# Fitting a nanobody to a fimbrial chaperone

This site on a fimbrial biogenesis chaperone from Enterobacterales poses a mixed chemical problem. An exposed phenylalanine and two prolines lie among serines, lysines and acidic residues, so a binder must cover greasy surface while accommodating polar neighbors.

Target sequence: MFAPSLSDDLPVNHAKELSWSKNGNQIIVKNPSAFYINFMFIKVNGQSIVMKDKNFVAPFSSASYSLPAGGGGKVEWKIINDMGGQSDLYQSSL

Starting nanobody: QVQLQESGGGLVQPGGSLRLSCIASGRTFSITLMGWFRQVPGKERTFVSGIDLGTGSTYYVNSVKGRFTISRDRAKNTVYLQMNSLKPEDTAVYYCAANAEFEEKTYWGQGTQVTVSS

Predicted complex (target, then binder):
């Protein structure tokens, strides 16, 4: 009988769990997981979000960014996984 | 706004158990996440456990998996943290936290002291 490690969860396993919402001219991401999520990029309607030094969202926390022109629509994102590579592309509606 | 009130902290021996409660009140209609952080003097608050109120999914920091269980009572806007097999390293002030869907802000309770000592 095998007993797997209790600590093998990873941030990339939770990238799809991010939720996105709009508030005025801002987009807000919420991270329900226990991990820091580091973004490779965030796009809204094909336009990249300016993140500067705020390219992550902390565990059980939120971050906000200015929306590009055009307002809501489709948000797309990739994260940097623990091995230094990129995640799959994820997407959601606003 | 949202107010959070913790209860259930106390002094317990290593290996013991405690159950924390957090009641949310006020404008609770948009709260989507509730959970627990803890803080020792001189350090930042760190995540312990959380629950997504929409999906029911639960989340734990690795150091508490298998020992702590988060649950909720939807009708009472209450979350619970059952803490079993407590260790001295679990000694901290435990804070209830909540996030609302359309706000960046995290709401915090006042904290409840948990002390695990012989």

Numbering runs sequentially along each chain, without antibody conventions. Every structure and binding outcome here is computed, and none is measured. Each design applies swaps to the incumbent, the best nanobody so far.

## A to P at position 100

Is binding lost with this swap? No, it is predicted to be preserved, and the incumbent stays. This CDR3 residue hydrogen-bonds to target K30 through its backbone, and proline keeps that bond.

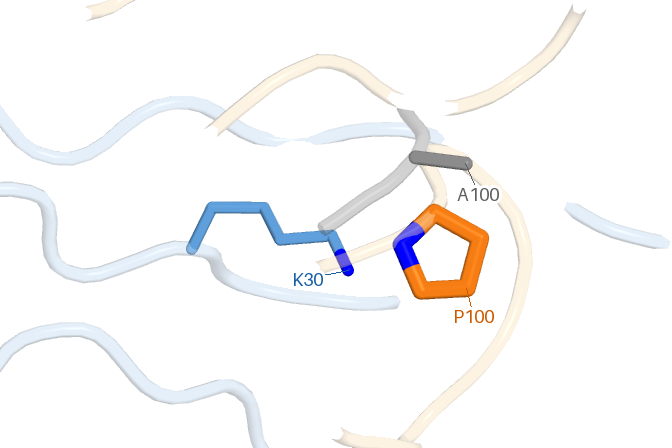
A to P at position 100 beside target K30, with the old side chain gray, the new one orange and target residues blue. Throughout, dashed lines are the polar contacts of just the one model drawn; a bond that most other predictions lack is treated as absent in the text.

## D to F at position 52 and N to Y at position 99

Does this pair bind better or worse than the incumbent? Far worse, by prediction, with no reliable pose. Binder D52 in CDR2 only grazes target P32, while binder N99 in CDR3 hydrogen-bonds to the backbone of target F60. Aromatic rings may crowd these positions, but neither swap can be blamed separately.

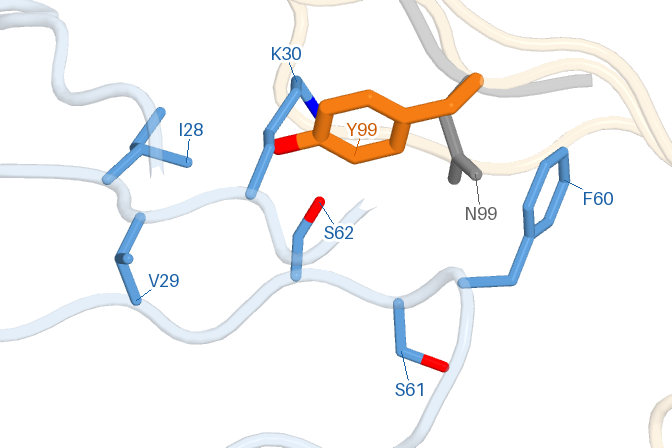
N to Y at position 99, laid onto the earlier pose near target K30, F60, S61 and S62.

## Y to H at position 59 and E to K at position 103

True or false: this design would outperform the incumbent. False, it is predicted to underperform, and its placement is uncertain. Binder Y59 in CDR2 lies against target H14, E17, P32 and S33 and hydrogen-bonds to E17. Histidine may lack that reach. Binder E103 in CDR3 makes a backbone hydrogen bond to target K30, which a new lysine might repel. Either swap could be responsible.

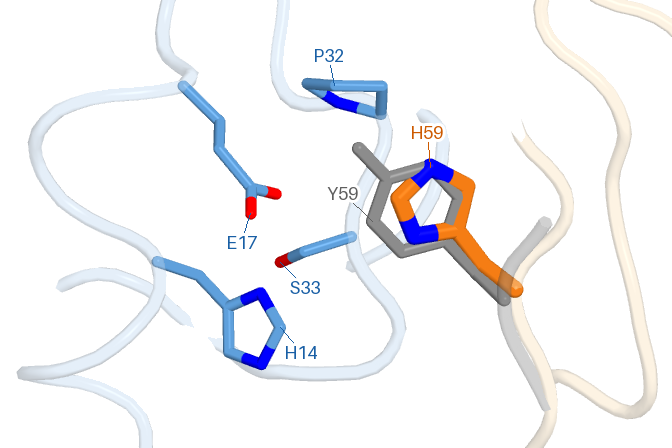
Y to H at position 59, with target H14, E17, P32 and S33.

## E to M at position 103

What is the verdict on this swap alone? Strongly detrimental in the model, which finds no dependable pose. Methionine could still make the backbone bond to target K30, so that contact does not explain the loss. Both replacements here remove a negative charge, suggesting that an acid suits this lysine's neighborhood.

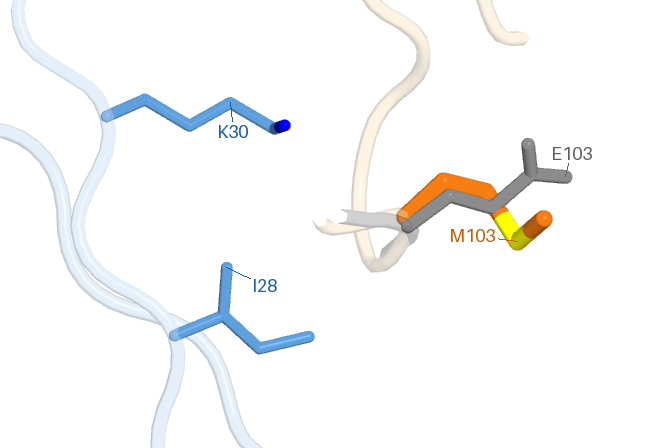
E to M at position 103, laid onto the earlier pose near target I28 and K30.

## T to V at position 32

Does this swap cost binding? No, predicted binding improves, and the design becomes the incumbent. In CDR1, threonine merely brushes target K30, whereas valine rests against it. Trading a hydroxyl for a methyl plausibly suits the lysine's hydrocarbon stem.

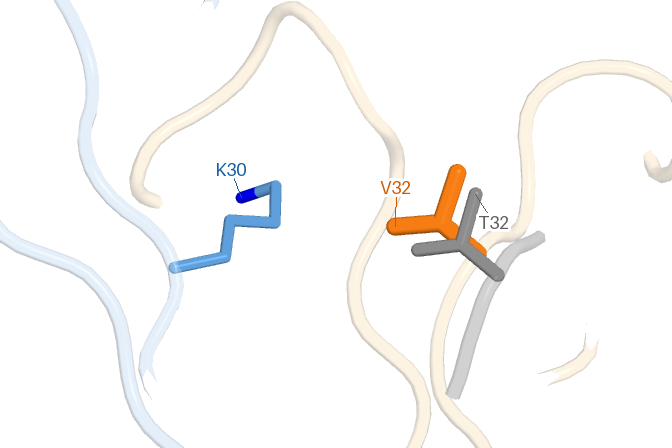
T to V at position 32, with target K30.

## A to L at position 100

Is this design a better or worse choice than the incumbent? Better; modeled binding improves, and L100 joins V32 in the incumbent. The backbone bond to target K30 persists and leucine adds no contact, so the contacts leave the gain unexplained.

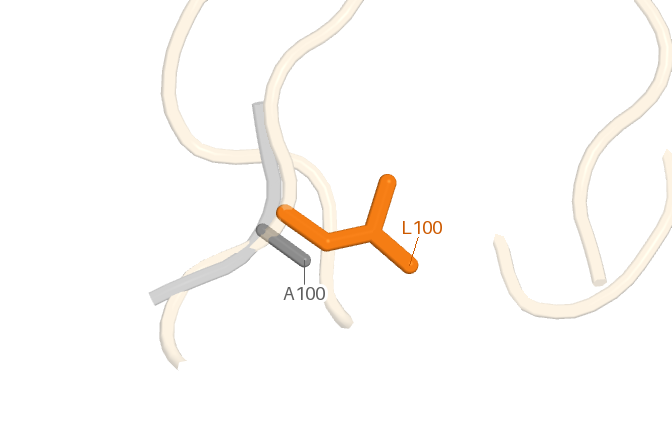
A to L at position 100, with no target residue close enough to draw.

## L to F at position 33

True or false: phenylalanine here beats the incumbent. False, it is predicted to fall far behind, without a trustworthy pose. Binder L33 in CDR1 nestles against target P32 and F60. Phenylalanine is also hydrophobic, but its broad, rigid ring probably fits that space poorly.

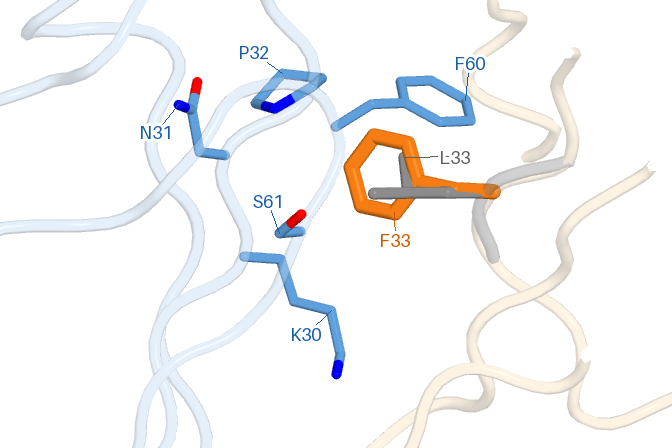
L to F at position 33, laid onto the earlier pose near target K30, P32 and F60.

## L to W at position 33

And the verdict on tryptophan? Strongly detrimental to predicted binding. The nanobody adopts a different pose, in which its W33 touches target G46 and Q47 and hydrogen-bonds to the backbone of target N45. The ring presumably cannot fit leucine's place by target P32 and F60.

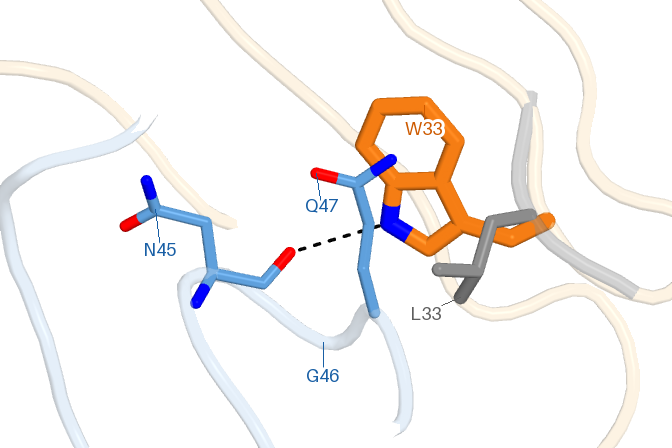
L to W at position 33, with the old binder laid onto the new pose near target N45, G46 and Q47.

## L to E at position 33 and G to S at position 35

Is binding lost with this pair? Yes, predicted binding declines sharply, and no convincing pose emerges. Glutamate would bring charge against target P32 and F60, while serine adds bulk where binder G35 just reaches that same F60. The effects cannot be separated, though every replacement of binder L33 fits a need for leucine's shape and greasiness.

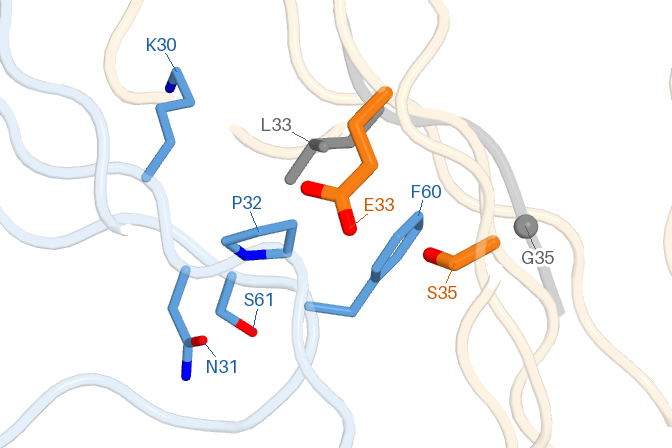
L to E at position 33 and G to S at position 35, laid onto the earlier pose near target P32 and F60.

## N to Q at position 99

Would this design bind better or worse? Neither; the prediction is about the same, so the incumbent stays. Binder N99 now hydrogen-bonds to target S62 as well as the F60 backbone. Glutamine keeps both bonds, adds one to target K30 and leans on target S61. Extra polar contacts may only repay the cost of shedding water.

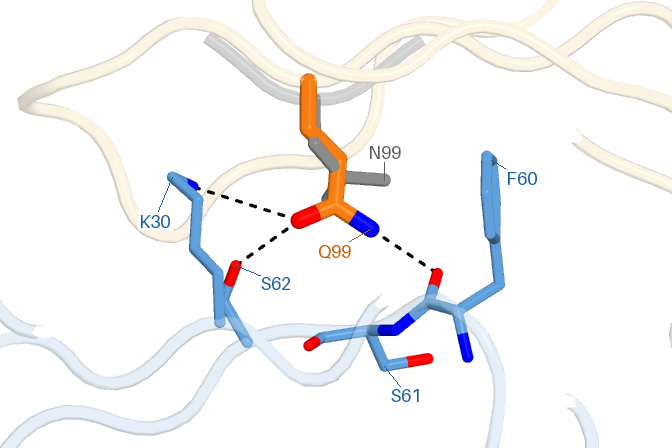
N to Q at position 99, with target K30, F60, S61 and S62.

## S to R at position 57 and N to L at position 99

True or false: these swaps together outperform the incumbent. True, according to the prediction, and both are carried forward. In CDR2, binder S57 has no lasting contact, but arginine reaches target E17, lying against it and forming a salt bridge. Binder L99 trades hydrogen bonds for packing against target K30, F60 and S61. Charge pairing and nonpolar burial are both plausible causes, and neither is isolated.

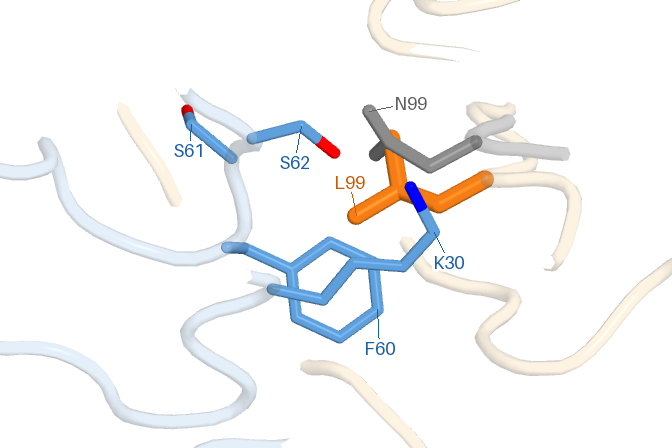
N to L at position 99, with target K30, F60, S61 and S62.

## G to Y at position 50

What is the verdict here? Strongly detrimental, the model predicts. Binder G50 in CDR2 scarcely meets target F60, while tyrosine contacts target P32, S33 and F60 and hydrogen-bonds to target E17. However, binder F47 loses target P59 and F60, and binder Y59 loses its E17 bond. Despite gains elsewhere, including a bond from that Y59 to target D9, the ring seems to displace more valuable contacts.

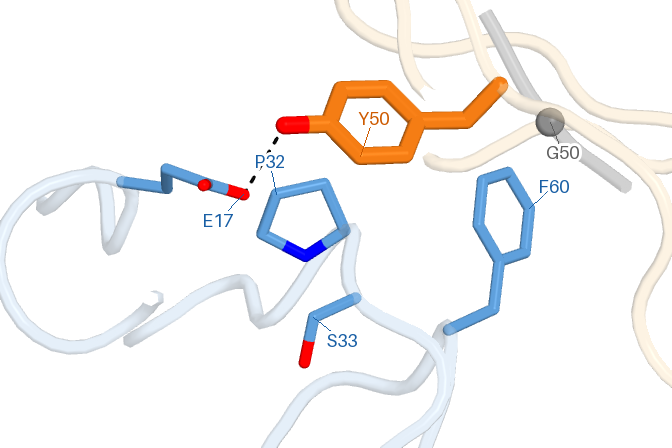
G to Y at position 50, with target E17, P32, S33 and F60.

## I to L at position 31

Does binding suffer with this swap? No, it is predicted to hold level, and the incumbent remains. Neither side chain at this CDR1 position steadily touches the target. Binder E104 gains a hydrogen bond to the target S64 backbone, without evident benefit.

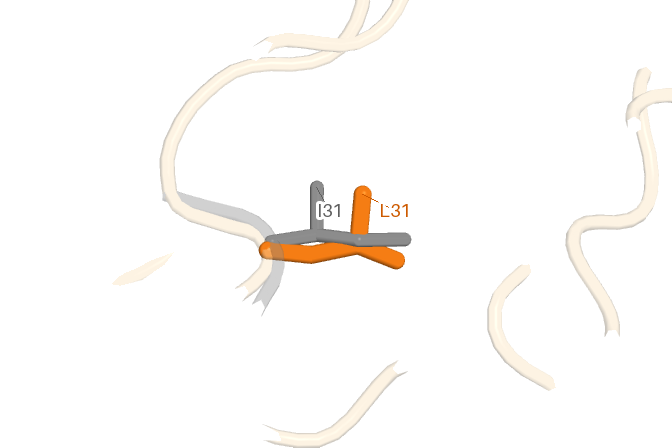
I to L at position 31, with no target residue close enough to draw.

## S to G at position 30 and K to D at position 105

Is this pair better or worse than the incumbent? Neither, with predicted binding about equal, so it is not kept. These CDR1 and CDR3 positions lack persistent target contacts before and after, which may explain why even a charge reversal passes unnoticed.

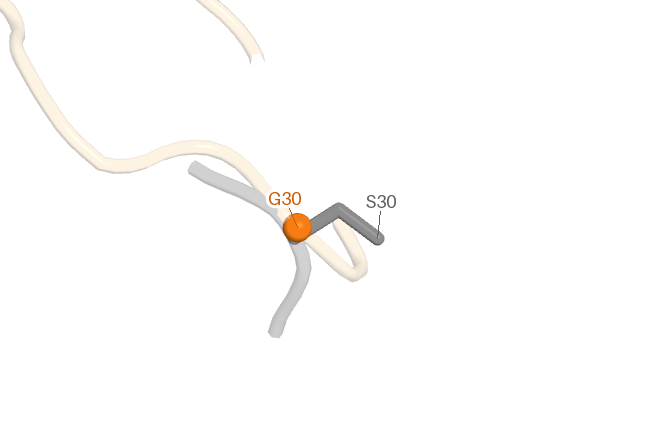
S to G at position 30, with no target residue close enough to draw.

## G to P at position 50

True or false: proline here outperforms the incumbent. False, it is expected to bind far worse. Proline and binder A97 gain packing against target F60, but binder F47 loses target P59, and binder Y59 loses target P32 and its bond to E17. Both replacements disturb the same neighbors, suggesting that glycine leaves them necessary room.

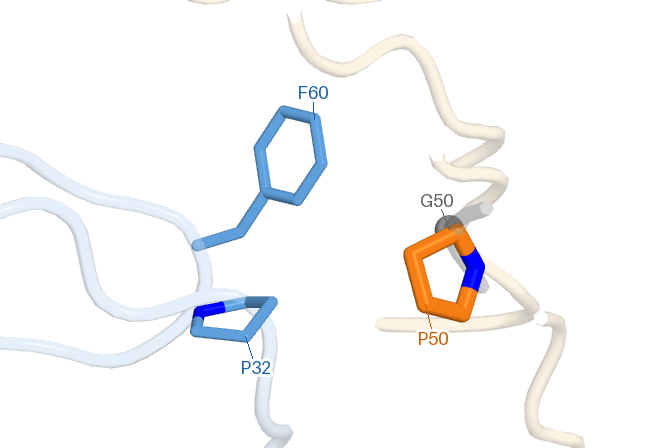
G to P at position 50, with target P32 and F60.

## I to L at position 31 and K to D at position 105

What is the verdict on this combination? Neutral in the prediction, leaving the incumbent in place. Both positions still make no sustained contact with the target, consistent with the earlier ties.

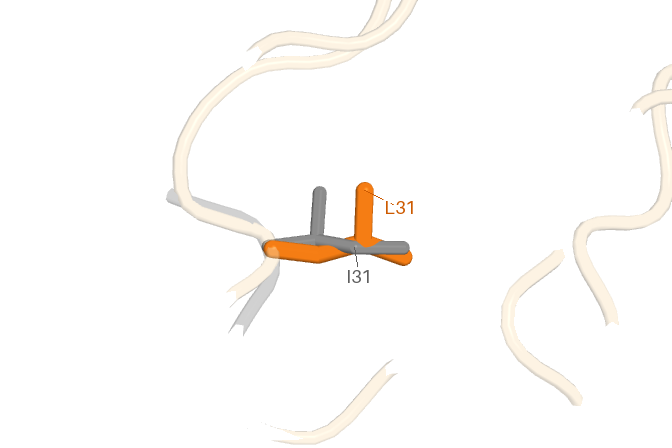
I to L at position 31, with no target residue close enough to draw.

## What this target wants

The best design carries V32, R57, L99 and L100. It has a confidently modeled interface and is predicted to bind far better than the starting nanobody.

Final nanobody: QVQLQESGGGLVQPGGSLRLSCIASGRTFSIVLMGWFRQVPGKERTFVSGIDLGTGRTYYVNSVKGRFTISRDRAKNTVYLQMNSLKPEDTAVYYCAALLEFEEKTYWGQGTQVTVSS

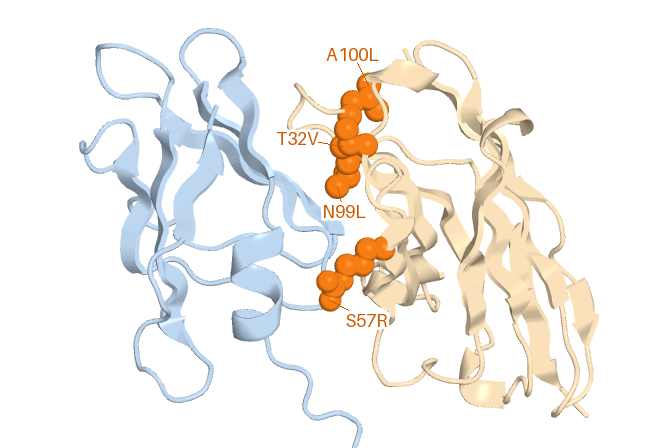
The final complex, with the target pale blue, the binder pale orange and side chains that differ from the start as orange spheres.

The predictions favor a hydrophobic cover for target F60, built from binder L33, L99 and framework residues F37 and F47. They favor valine at binder position 32 against target K30, and leucine at 100 for reasons the contacts do not reveal. Target E17 is met by binder Y59 and R57, although R57's benefit appears only jointly with L99.

In CDR3, binder residues 100 to 103 make backbone hydrogen bonds to target S21, N23 and K30. Glutamate appears preferred at 103, and binder E104 forms a salt bridge with target K54.

The predictions disfavor aromatic rings at binder position 33, possibly charge there too, and replacing glycine at 50. Swaps at 30, 31 and 105 offer little. Above all, they favor new contacts that leave the existing fit around target F60 and E17 intact.